# Side-chain substitutions in a minibinder against a 2Fe-2S ferredoxin domain

The target, a 2Fe-2S ferredoxin-type domain-containing protein from Bdellovibrionota: MPSVSISLNPDKPEEIQELEVELNQTIFDECEQKGIKLPHGCLAGSCGSCRIEVIEGSELLKPPSLIEQNTIDALKEEMIERYGEEFITGKEIRLSCRTRLINDGNVSFRPIK

The starting design, an 82-residue helical minibinder: DNEFRRRFREIVREGEENGSIPDRIIREMEAFIESLSENELRRIRNDLIELRDFLRRFFRRYGGSRRMIRFIAILEELLRLL

The two are predicted to dock like this:
Amino acid sequence: MPSVSISLNPDKPEEIQELEVELNQTIFDECEQKGIKLPHGCLAGSCGSCRIEVIEGSELLKPPSLIEQNTIDALKEEMIERYGEEFITGKEIRLSCRTRLINDGNVSFRPIK
Amino acid sequence: DNEFRRRFREIVREGEENGSIPDRIIREMEAFIESLSENELRRIRNDLIELRDFLRRFFRRYGGSRRMIRFIAILEELLRLL
């Protein structure tokens, strides 16, 4: 069954919420529909407020589309300028409002401030 | 192309018959658009404009769900990048 594991509280990384999700739905929509609140703003993929770090399972996700990739690139530049390159090194940055799980398996992720 | 037009006609039919468009139909169109390559999207750019304009007019007249507002914003952003 496709599923996600979510680390919502950075101070309590052991607190993981798990839920089953439908394939080819955005992660944000599946979470909201099932009562899990993720940070968000425009929900169109241009503002970056729904940004997440994919911890495991990125290969199960649809690759970023035109809108998402454009915003991811801008977010990475902003994060590097604000926090330094080390902050994003080794991180897989996606937008929960645009990212779709397209393969059976588990994706773990956490929101990024 | 033919699939896009079919889904667009469904959106128009629902809106005209009911004064509202079910979120399911909007989500299905969004997912369909997301399945298209950049080249495919460029080829239907005028159709995307038509859809965006229809939804904006519909929203002004009847209002709409948060899903519709979100979808209009997605179309605006997509068109800006194409």
């Amino acid at each position: 069954m496709p599923s996600v594991s979510i680390s919502l509280n950075p101070d309590k990384p052991e607190e993981i919420q798990e839920l089953e999700v439908e394939l080819n739905q955005t992660i944000f929509d599946e979470c909201e529909q099932k009562g899990i609140k993720l940070p968000h703003g425009c929900l169109a993929g241009s503002c970056g407020s729904c940004r997440i770090e994919v911890i495991e399972g990125s290969e199960l996700l649809k690759p970023p589309s035109l809108i998402e990739q454009n915003t991811i690139d801008a977010l990475k530049e902003e994060m590097i300028e604000r926090y330094g390159e080390e902050f994003i090194t080794g991180k897989e940055i996606r937008l929960s409002c645009r990212t779709r799980l397209i393969n059976d398996g588990n994706v773990s992720f956490r929101p990024i401030k | 192309d033919n699939e896009f037009r079919r889904r667009f006609r469904e959106i128009v039919r629902e809106g005209e018959e009911n004064g509202s468009i079910p979120d399911r139909i909007i989500r299905e169109m969004e997912a369909f658009i997301e399945s298209l390559s950049e080249n495919e999207l460029r080829r239907i750019r005028n159709d995307l404009i038509e859809l965006r304009d229809f939804l904006r007019r519909f929203f002004r007249r009847y209002g709409g769900s948060r899903r519709m507002i979100r979808f209009i914003a997605i179309l605006e952003e997509l068109l800006r990048l194409l």

The site on the target combined charged residues (D29, K62, R98 and R100), a loop carrying L43, A44 and S46, and a short helix presenting L66, I67 and N70. The starting binder faced K62, R98 and R100 with its second helix and laid its fourth helix across the site, from D29 to L66.

All structures and outcomes here were computed from models of the complex, not measured. Each variant was compared with its parent, the best design up to that point.

## 1. R27Y, R67T, I74L and L78M

In the starting binder, R27 grazed target Q25, and R67 formed a salt bridge with target D29. I74 rested against the target's A44 and R98, and L78 against its I67.

Together, these substitutions were predicted to be harmful, and the parent was kept. The variant could not be placed reliably on the target. Threonine cannot replace arginine's charge pairing with D29, which may have mattered, but the other changes could also have been responsible.

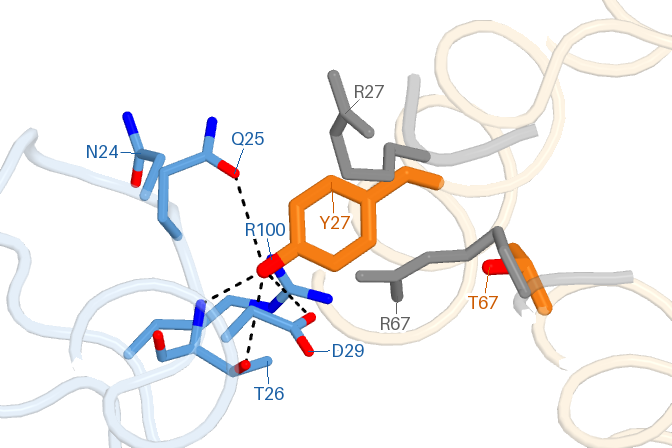
R27Y and R67T near target Q25, D29 and R100, with old side chains in gray, new ones in orange and target residues in blue. These views use one predicted model apiece and draw its polar contacts as dashes; only those that persist from model to model count as bonds in the text.

## 2. E34W, R70V, E77S and L81I

Binder E34 paired with target R98 and hydrogen-bonded to K62 and S65. Binder R70 paired with target D29, lay against L43 and hydrogen-bonded to the backbone of L43 and C97. E77 touched the target's S46 and I67, while L81 covered its L66, I67 and N70.

This set was predicted to be harmful and was dropped. No trustworthy binding arrangement emerged, and with so much of the interface altered, no single substitution could be blamed.

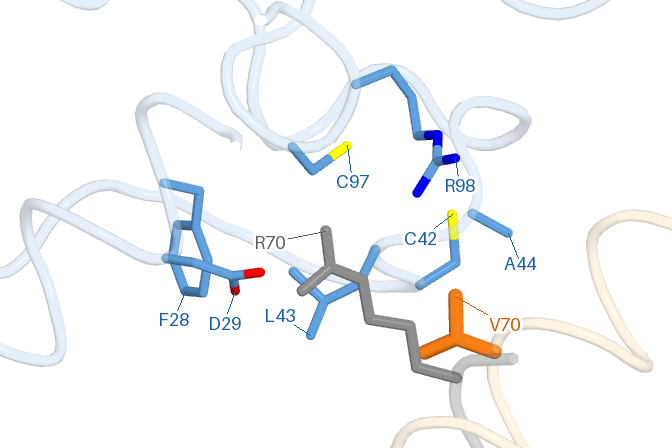
R70V beside target D29, L43, C97 and R98.

## 3. E34D

This substitution shortened binder E34, in the second helix, by one methylene while preserving its charge. The glutamate had contacted target K62, S65 and R98.

It was predicted to be very helpful, and the variant became the parent. D34 retained the backbone hydrogen bond to target K62 and the salt bridge with R98. It gave up S65 but now touched and paired with R100. The shorter side chain probably held its carboxylate where both target arginines could reach it.

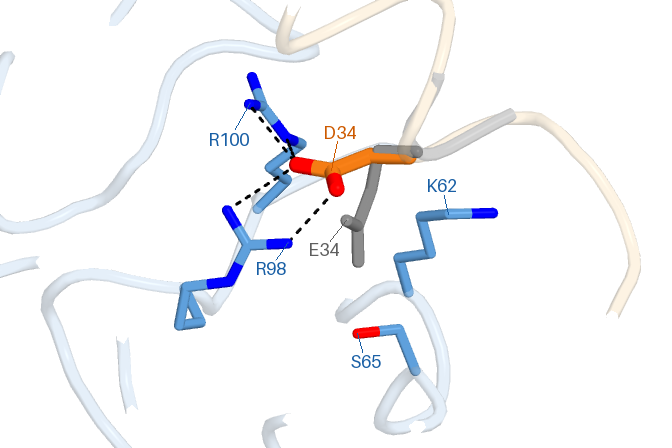
E34D among target K62, S65, R98 and R100.

## 4. E38K, I74V and L78A

Binder E38, in the third helix, leaned on target L66. In the fourth helix, I74 touched the target's A44 and R98, and L78 its I67.

The combination was predicted to be helpful, so all three were carried forward. K38 still met target L66, A78 still met I67, and V74 kept A44 while leaving R98. Binder L41 also reached target L66, although binder R70 now sat near the like-charged target R98. Smaller side chains may have let the helices settle closer, but none of these changes was tested alone.

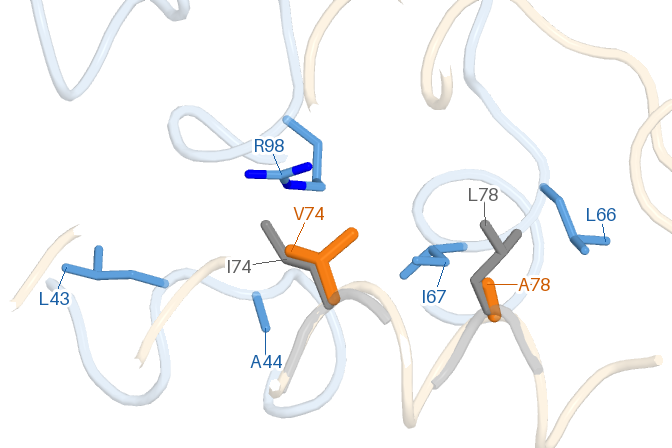
I74V and L78A facing target A44, I67 and R98.

## 5. E30I, S35R and E77A

Binder E30 formed salt bridges with target R98 and R100, and S35 just reached target K62. E77 lay against the target's S46 and I67.

The prediction was that this variant would be very harmful, and it was discarded. Its position on the target was uncertain. Removing acids and adding an arginine plausibly suited the target's basic patch poorly, though the individual effects could not be separated.

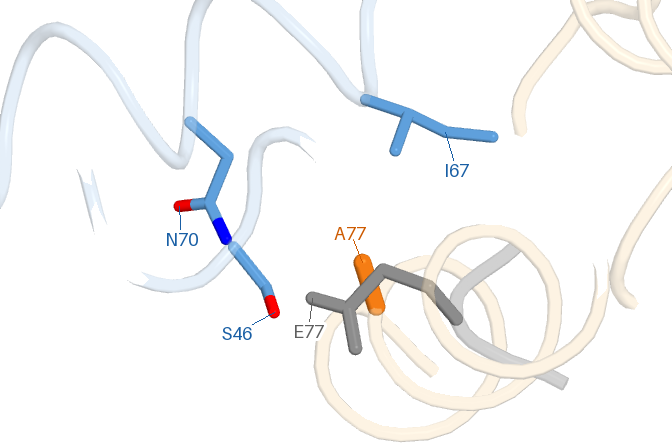
E77A next to target S46, I67 and N70.

## 6. A73G

Binder A73, in the fourth helix, made only glancing contact with target A44.

Removing its methyl group was predicted to be harmless, with no real gain, so the parent stayed. Glycine made the same marginal contact, suggesting that the methyl had contributed little.

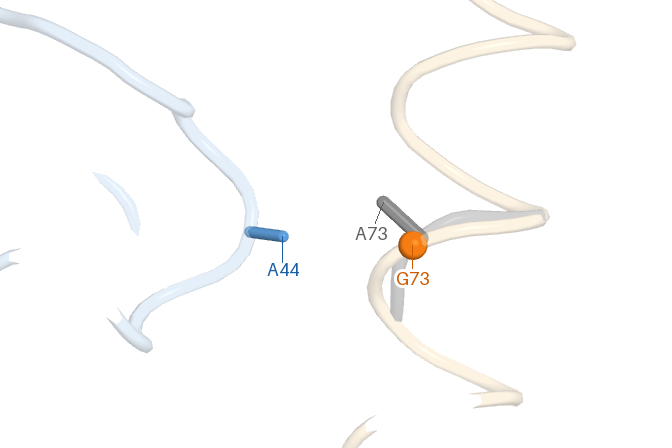
A73G opposite target A44.

## 7. S65T

Binder S65 sat in the loop before the fourth helix and had no lasting contact with the target.

Threonine was predicted to be harmless but no better, and the parent was retained. It also stayed clear of the target, so its extra methyl presumably had nothing to engage.

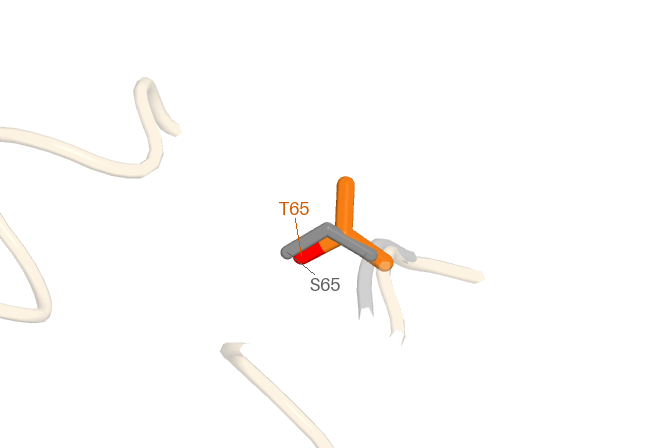
S65T, with no target residue close enough to be drawn.

## 8. F58L, S65T, F71L and A73G

This variant combined the previous two substitutions with leucines in place of binder F58 (third helix) and F71 (fourth helix). Neither phenylalanine touched the target consistently, and of the four old residues only A73 brushed it, at A44.

The set was predicted to be helpful, and all four entered the parent. Contacts at these positions were unchanged. Elsewhere, binder D34 nestled against target R98, and binder L82 eased away from target L66. Because S65T and A73G had each been neutral, the leucines may have helped by adjusting the binder's internal packing, but the contacts did not establish this.

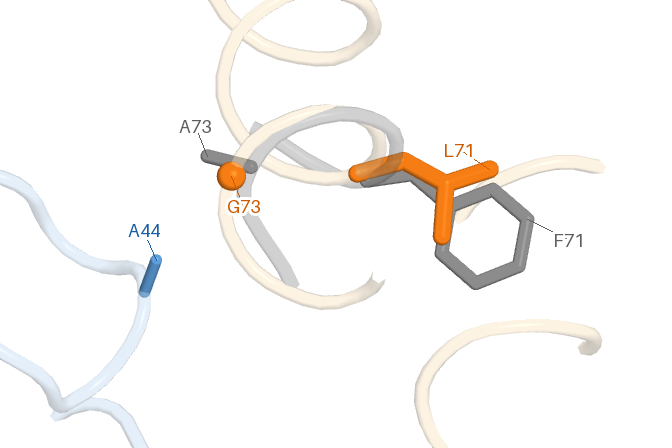
A73G and F71L, with target A44.

## 9. R70L

Binder R70 paired with target D29, touched L43 and hydrogen-bonded to the backbone of L43 and C97. It also lay close to the positive charge of target R98.

Leucine was predicted to be harmful and was not kept. It touched the target's L43 and A44 but could make none of the polar interactions. Binder D34 lost its close packing with target R98, and binder R67 now lay near that arginine. Leucine's particular fit apparently did not repay what was lost.

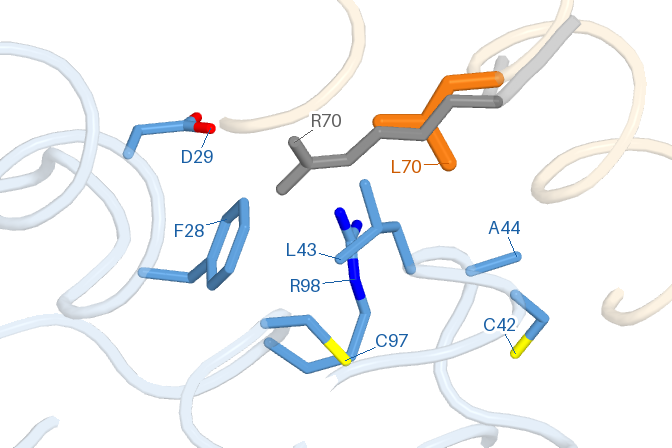
R70L near target D29, L43, A44 and R98.

## 10. V74E

Binder V74 provided a small nonpolar contact with target A44.

An acid here was predicted to be very harmful, leaving the parent in place. E74 still touched A44 and even formed a salt bridge with target R98. However, binder E30 lost its own bridge to R98, and D34 no longer packed against it. The new carboxylate probably competed for an arginine that was already well paired, while bringing charge into a nonpolar spot.

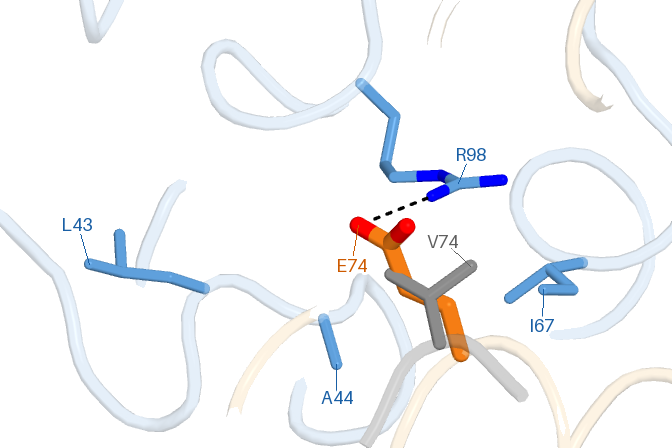
V74E among target L43, A44, I67 and R98.

## 11. R27E

Binder R27 lay at the rim of the interface, lightly touching target Q25 and D29.

Reversing its charge was predicted to be harmful, and arginine stayed. E27 skimmed only target Q25. Binder R70 lost its hydrogen bond to the target's C97 backbone, and E30 replaced D34 in packing against target R98. The arginine may have offered favorable electrostatics near D29 despite making little direct contact.

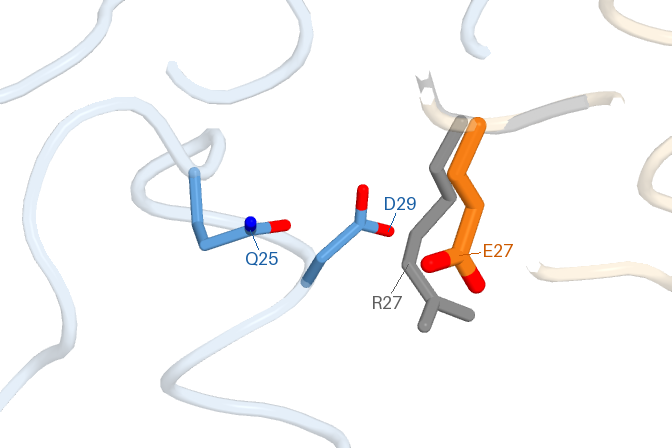
R27E beside target Q25 and D29.

## 12. R70I

This variant returned to binder R70, with its salt bridge to target D29, its contacts with L43 and C97, and its proximity to target R98.

Isoleucine was predicted to be helpful and joined the parent. I70 rested on target L43, and binder R66 now did so too. As with leucine, the polar interactions at position 70 disappeared, D34 packed less closely with target R98, and binder R67 lay near R98.

Simply removing the charge therefore could not explain the gain. Isoleucine branches closer to the backbone, and that shape may have suited L43 while leaving room for R66. Valine branches similarly but had appeared only alongside other changes.

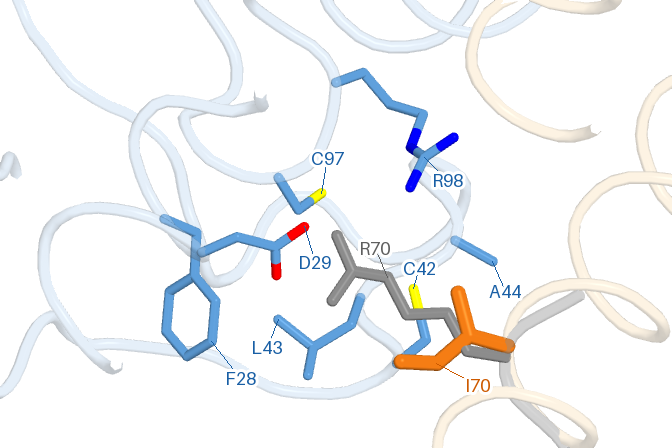
R70I near target D29, L43, A44 and R98.

## 13. R67F

Binder R67 formed a salt bridge with target D29, while also sitting near target R98.

Phenylalanine was predicted to be very harmful and was rejected. The ring hardly reached D29, and binder R66 lost its contact with target L43. Binder E30 gained a bridge to target R100 but also came near the like-charged D29. With position 70 now nonpolar, R67 had probably become especially important as a partner for D29.

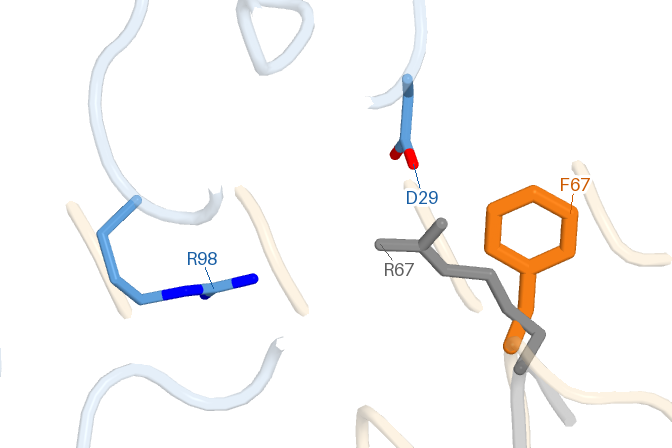
R67F with target D29 and R98.

## 14. E30Q

Binder E30 paired with target R98. Glutamine preserved its size while removing its charge.

The change was predicted to be harmful, so glutamate remained. Q30 still lay against R98 but could not form the salt bridge. A new contact between binder V74 and target I67 did not compensate, suggesting that the charge itself mattered at position 30.

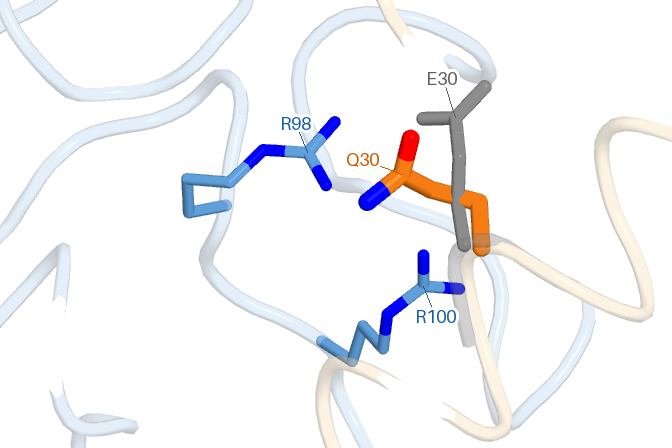
E30Q facing target R98 and R100.

## 15. D34H, R66Q, E77D and L81I

Binder D34 bridged target R98 and R100, while R66 paired with target E32 and touched L43. E77 met the target's S46 and I67, and L81 its L66, I67 and N70.

These substitutions were jointly predicted to be very harmful and were not adopted. The model gave no dependable placement for the binder. Losing the charges at 34 and 66 was a plausible cause, although the subtler changes at 77 and 81 could have contributed.

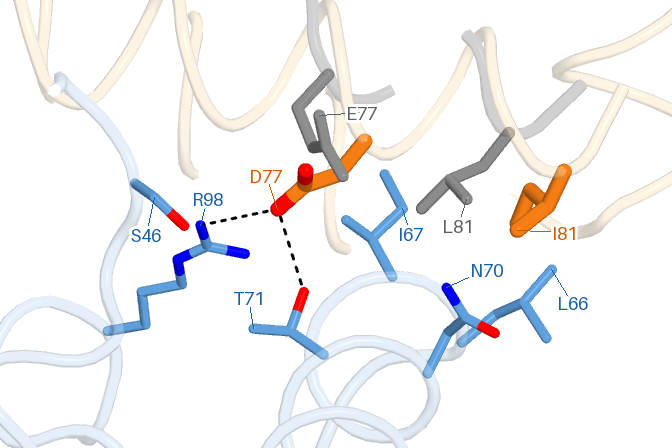
E77D and L81I near target S46, L66, I67 and N70.

## 16. E30K, R67Y and I70K

In the parent, binder E30 paired with target R98, R67 paired with target D29, and I70 sat against target L43.

This combination was predicted to be very harmful, and the parent stood. The binding geometry could not be settled. The variant probably placed lysines near the positive R98 while removing D29's established partner, consistent with the single substitutions at 30 and 67.

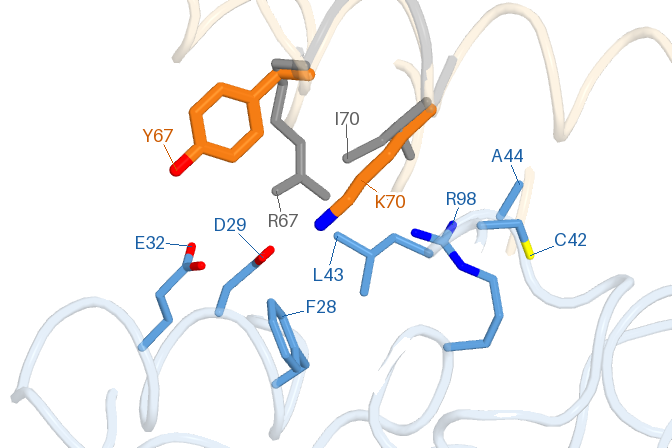
I70K and R67Y, laid onto the parent's pose, near target D29, L43 and R98.

## 17. K38V, G73S, L81Y and L82V

Binder K38 leaned on target L66, and L81 spanned the target's L66, I67 and N70. G73 and L82 only skirted target A44 and L66, respectively.

The variant was predicted to be very harmful and was set aside. V38 and S73 kept the old contacts, but V82 had no steady partner. Y81 touched target I67 and hydrogen-bonded to N70 while leaving L66. Binder L41 also lost target L66, and A78 lost I67. The bulky tyrosine may have pried this nonpolar patch apart, though it was not tested alone.

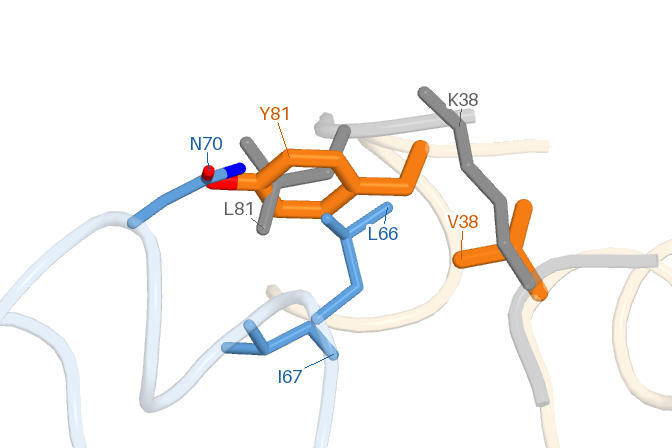
L81Y and K38V around target L66, I67 and N70.

## 18. R27S, E30Y and A31Y

Binder R27 brushed target Q25 and D29, E30 paired with target R98, and A31 lightly touched the target's N24, K62 and R100.

Together these were predicted to be very harmful and were not carried forward. S27 lost steady contact, and Y30 lay against target R98. Y31 made extensive contact, including hydrogen bonds with target Q25, D29 and R100. However, the salt bridges from binder position 30 to R98 and from D34 to R100 disappeared, as did A78's contact with target I67. The added aromatic contacts apparently could not replace those interactions.

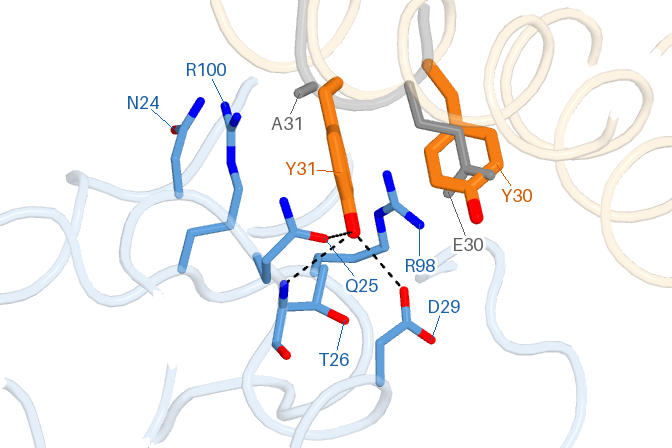
A31Y and E30Y near target Q25, D29, R98 and R100.

## The resulting design and the target's preferences

The best design was variant 12: DNEFRRRFREIVREGEENGSIPDRIIREMEAFIDSLSKNELRRIRNDLIELRDFLRRLFRRYGGTRRMIILIGVLEEALRLL

It carried E34D, E38K, F58L, S65T, R70I, F71L, A73G, I74V and L78A. It was predicted to bind far better than the starting design, with a confidently modelled interface.

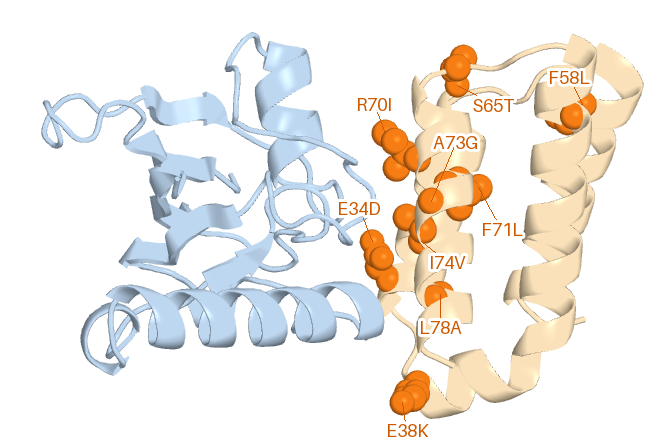
The final complex, with the target in pale blue, the binder in pale orange and side chains that differ from the start as orange spheres.

The predictions favored acids on the binder's second helix, with E30 facing target R98 and the shorter D34 reaching both R98 and R100. They also favored basic residues toward the target's acids. Binder R67 paired with D29, and R27 lay nearby. R66 paired with target E32, though its contribution was never isolated.

Along the fourth helix, the predictions favored compact nonpolar side chains: isoleucine rather than leucine at 70 against target L43, V74 against A44, and A78 against I67. Binder K38, L41, E77 and L81 completed the cover over target L66 and I67. Support for these positions, and for A78, came only from modelled contacts and combined substitutions. Positions 65 and 73 tolerated small changes.

The predictions argued against neutralizing binder positions 30 or 67, placing an acid at 27 or 74, and, less certainly, adding bulky aromatics at 31 or 81. New salt bridges and hydrogen bonds brought no predicted benefit in the variants that also displaced the pairing around target R98 and R100 or loosened the packing on L66 and I67.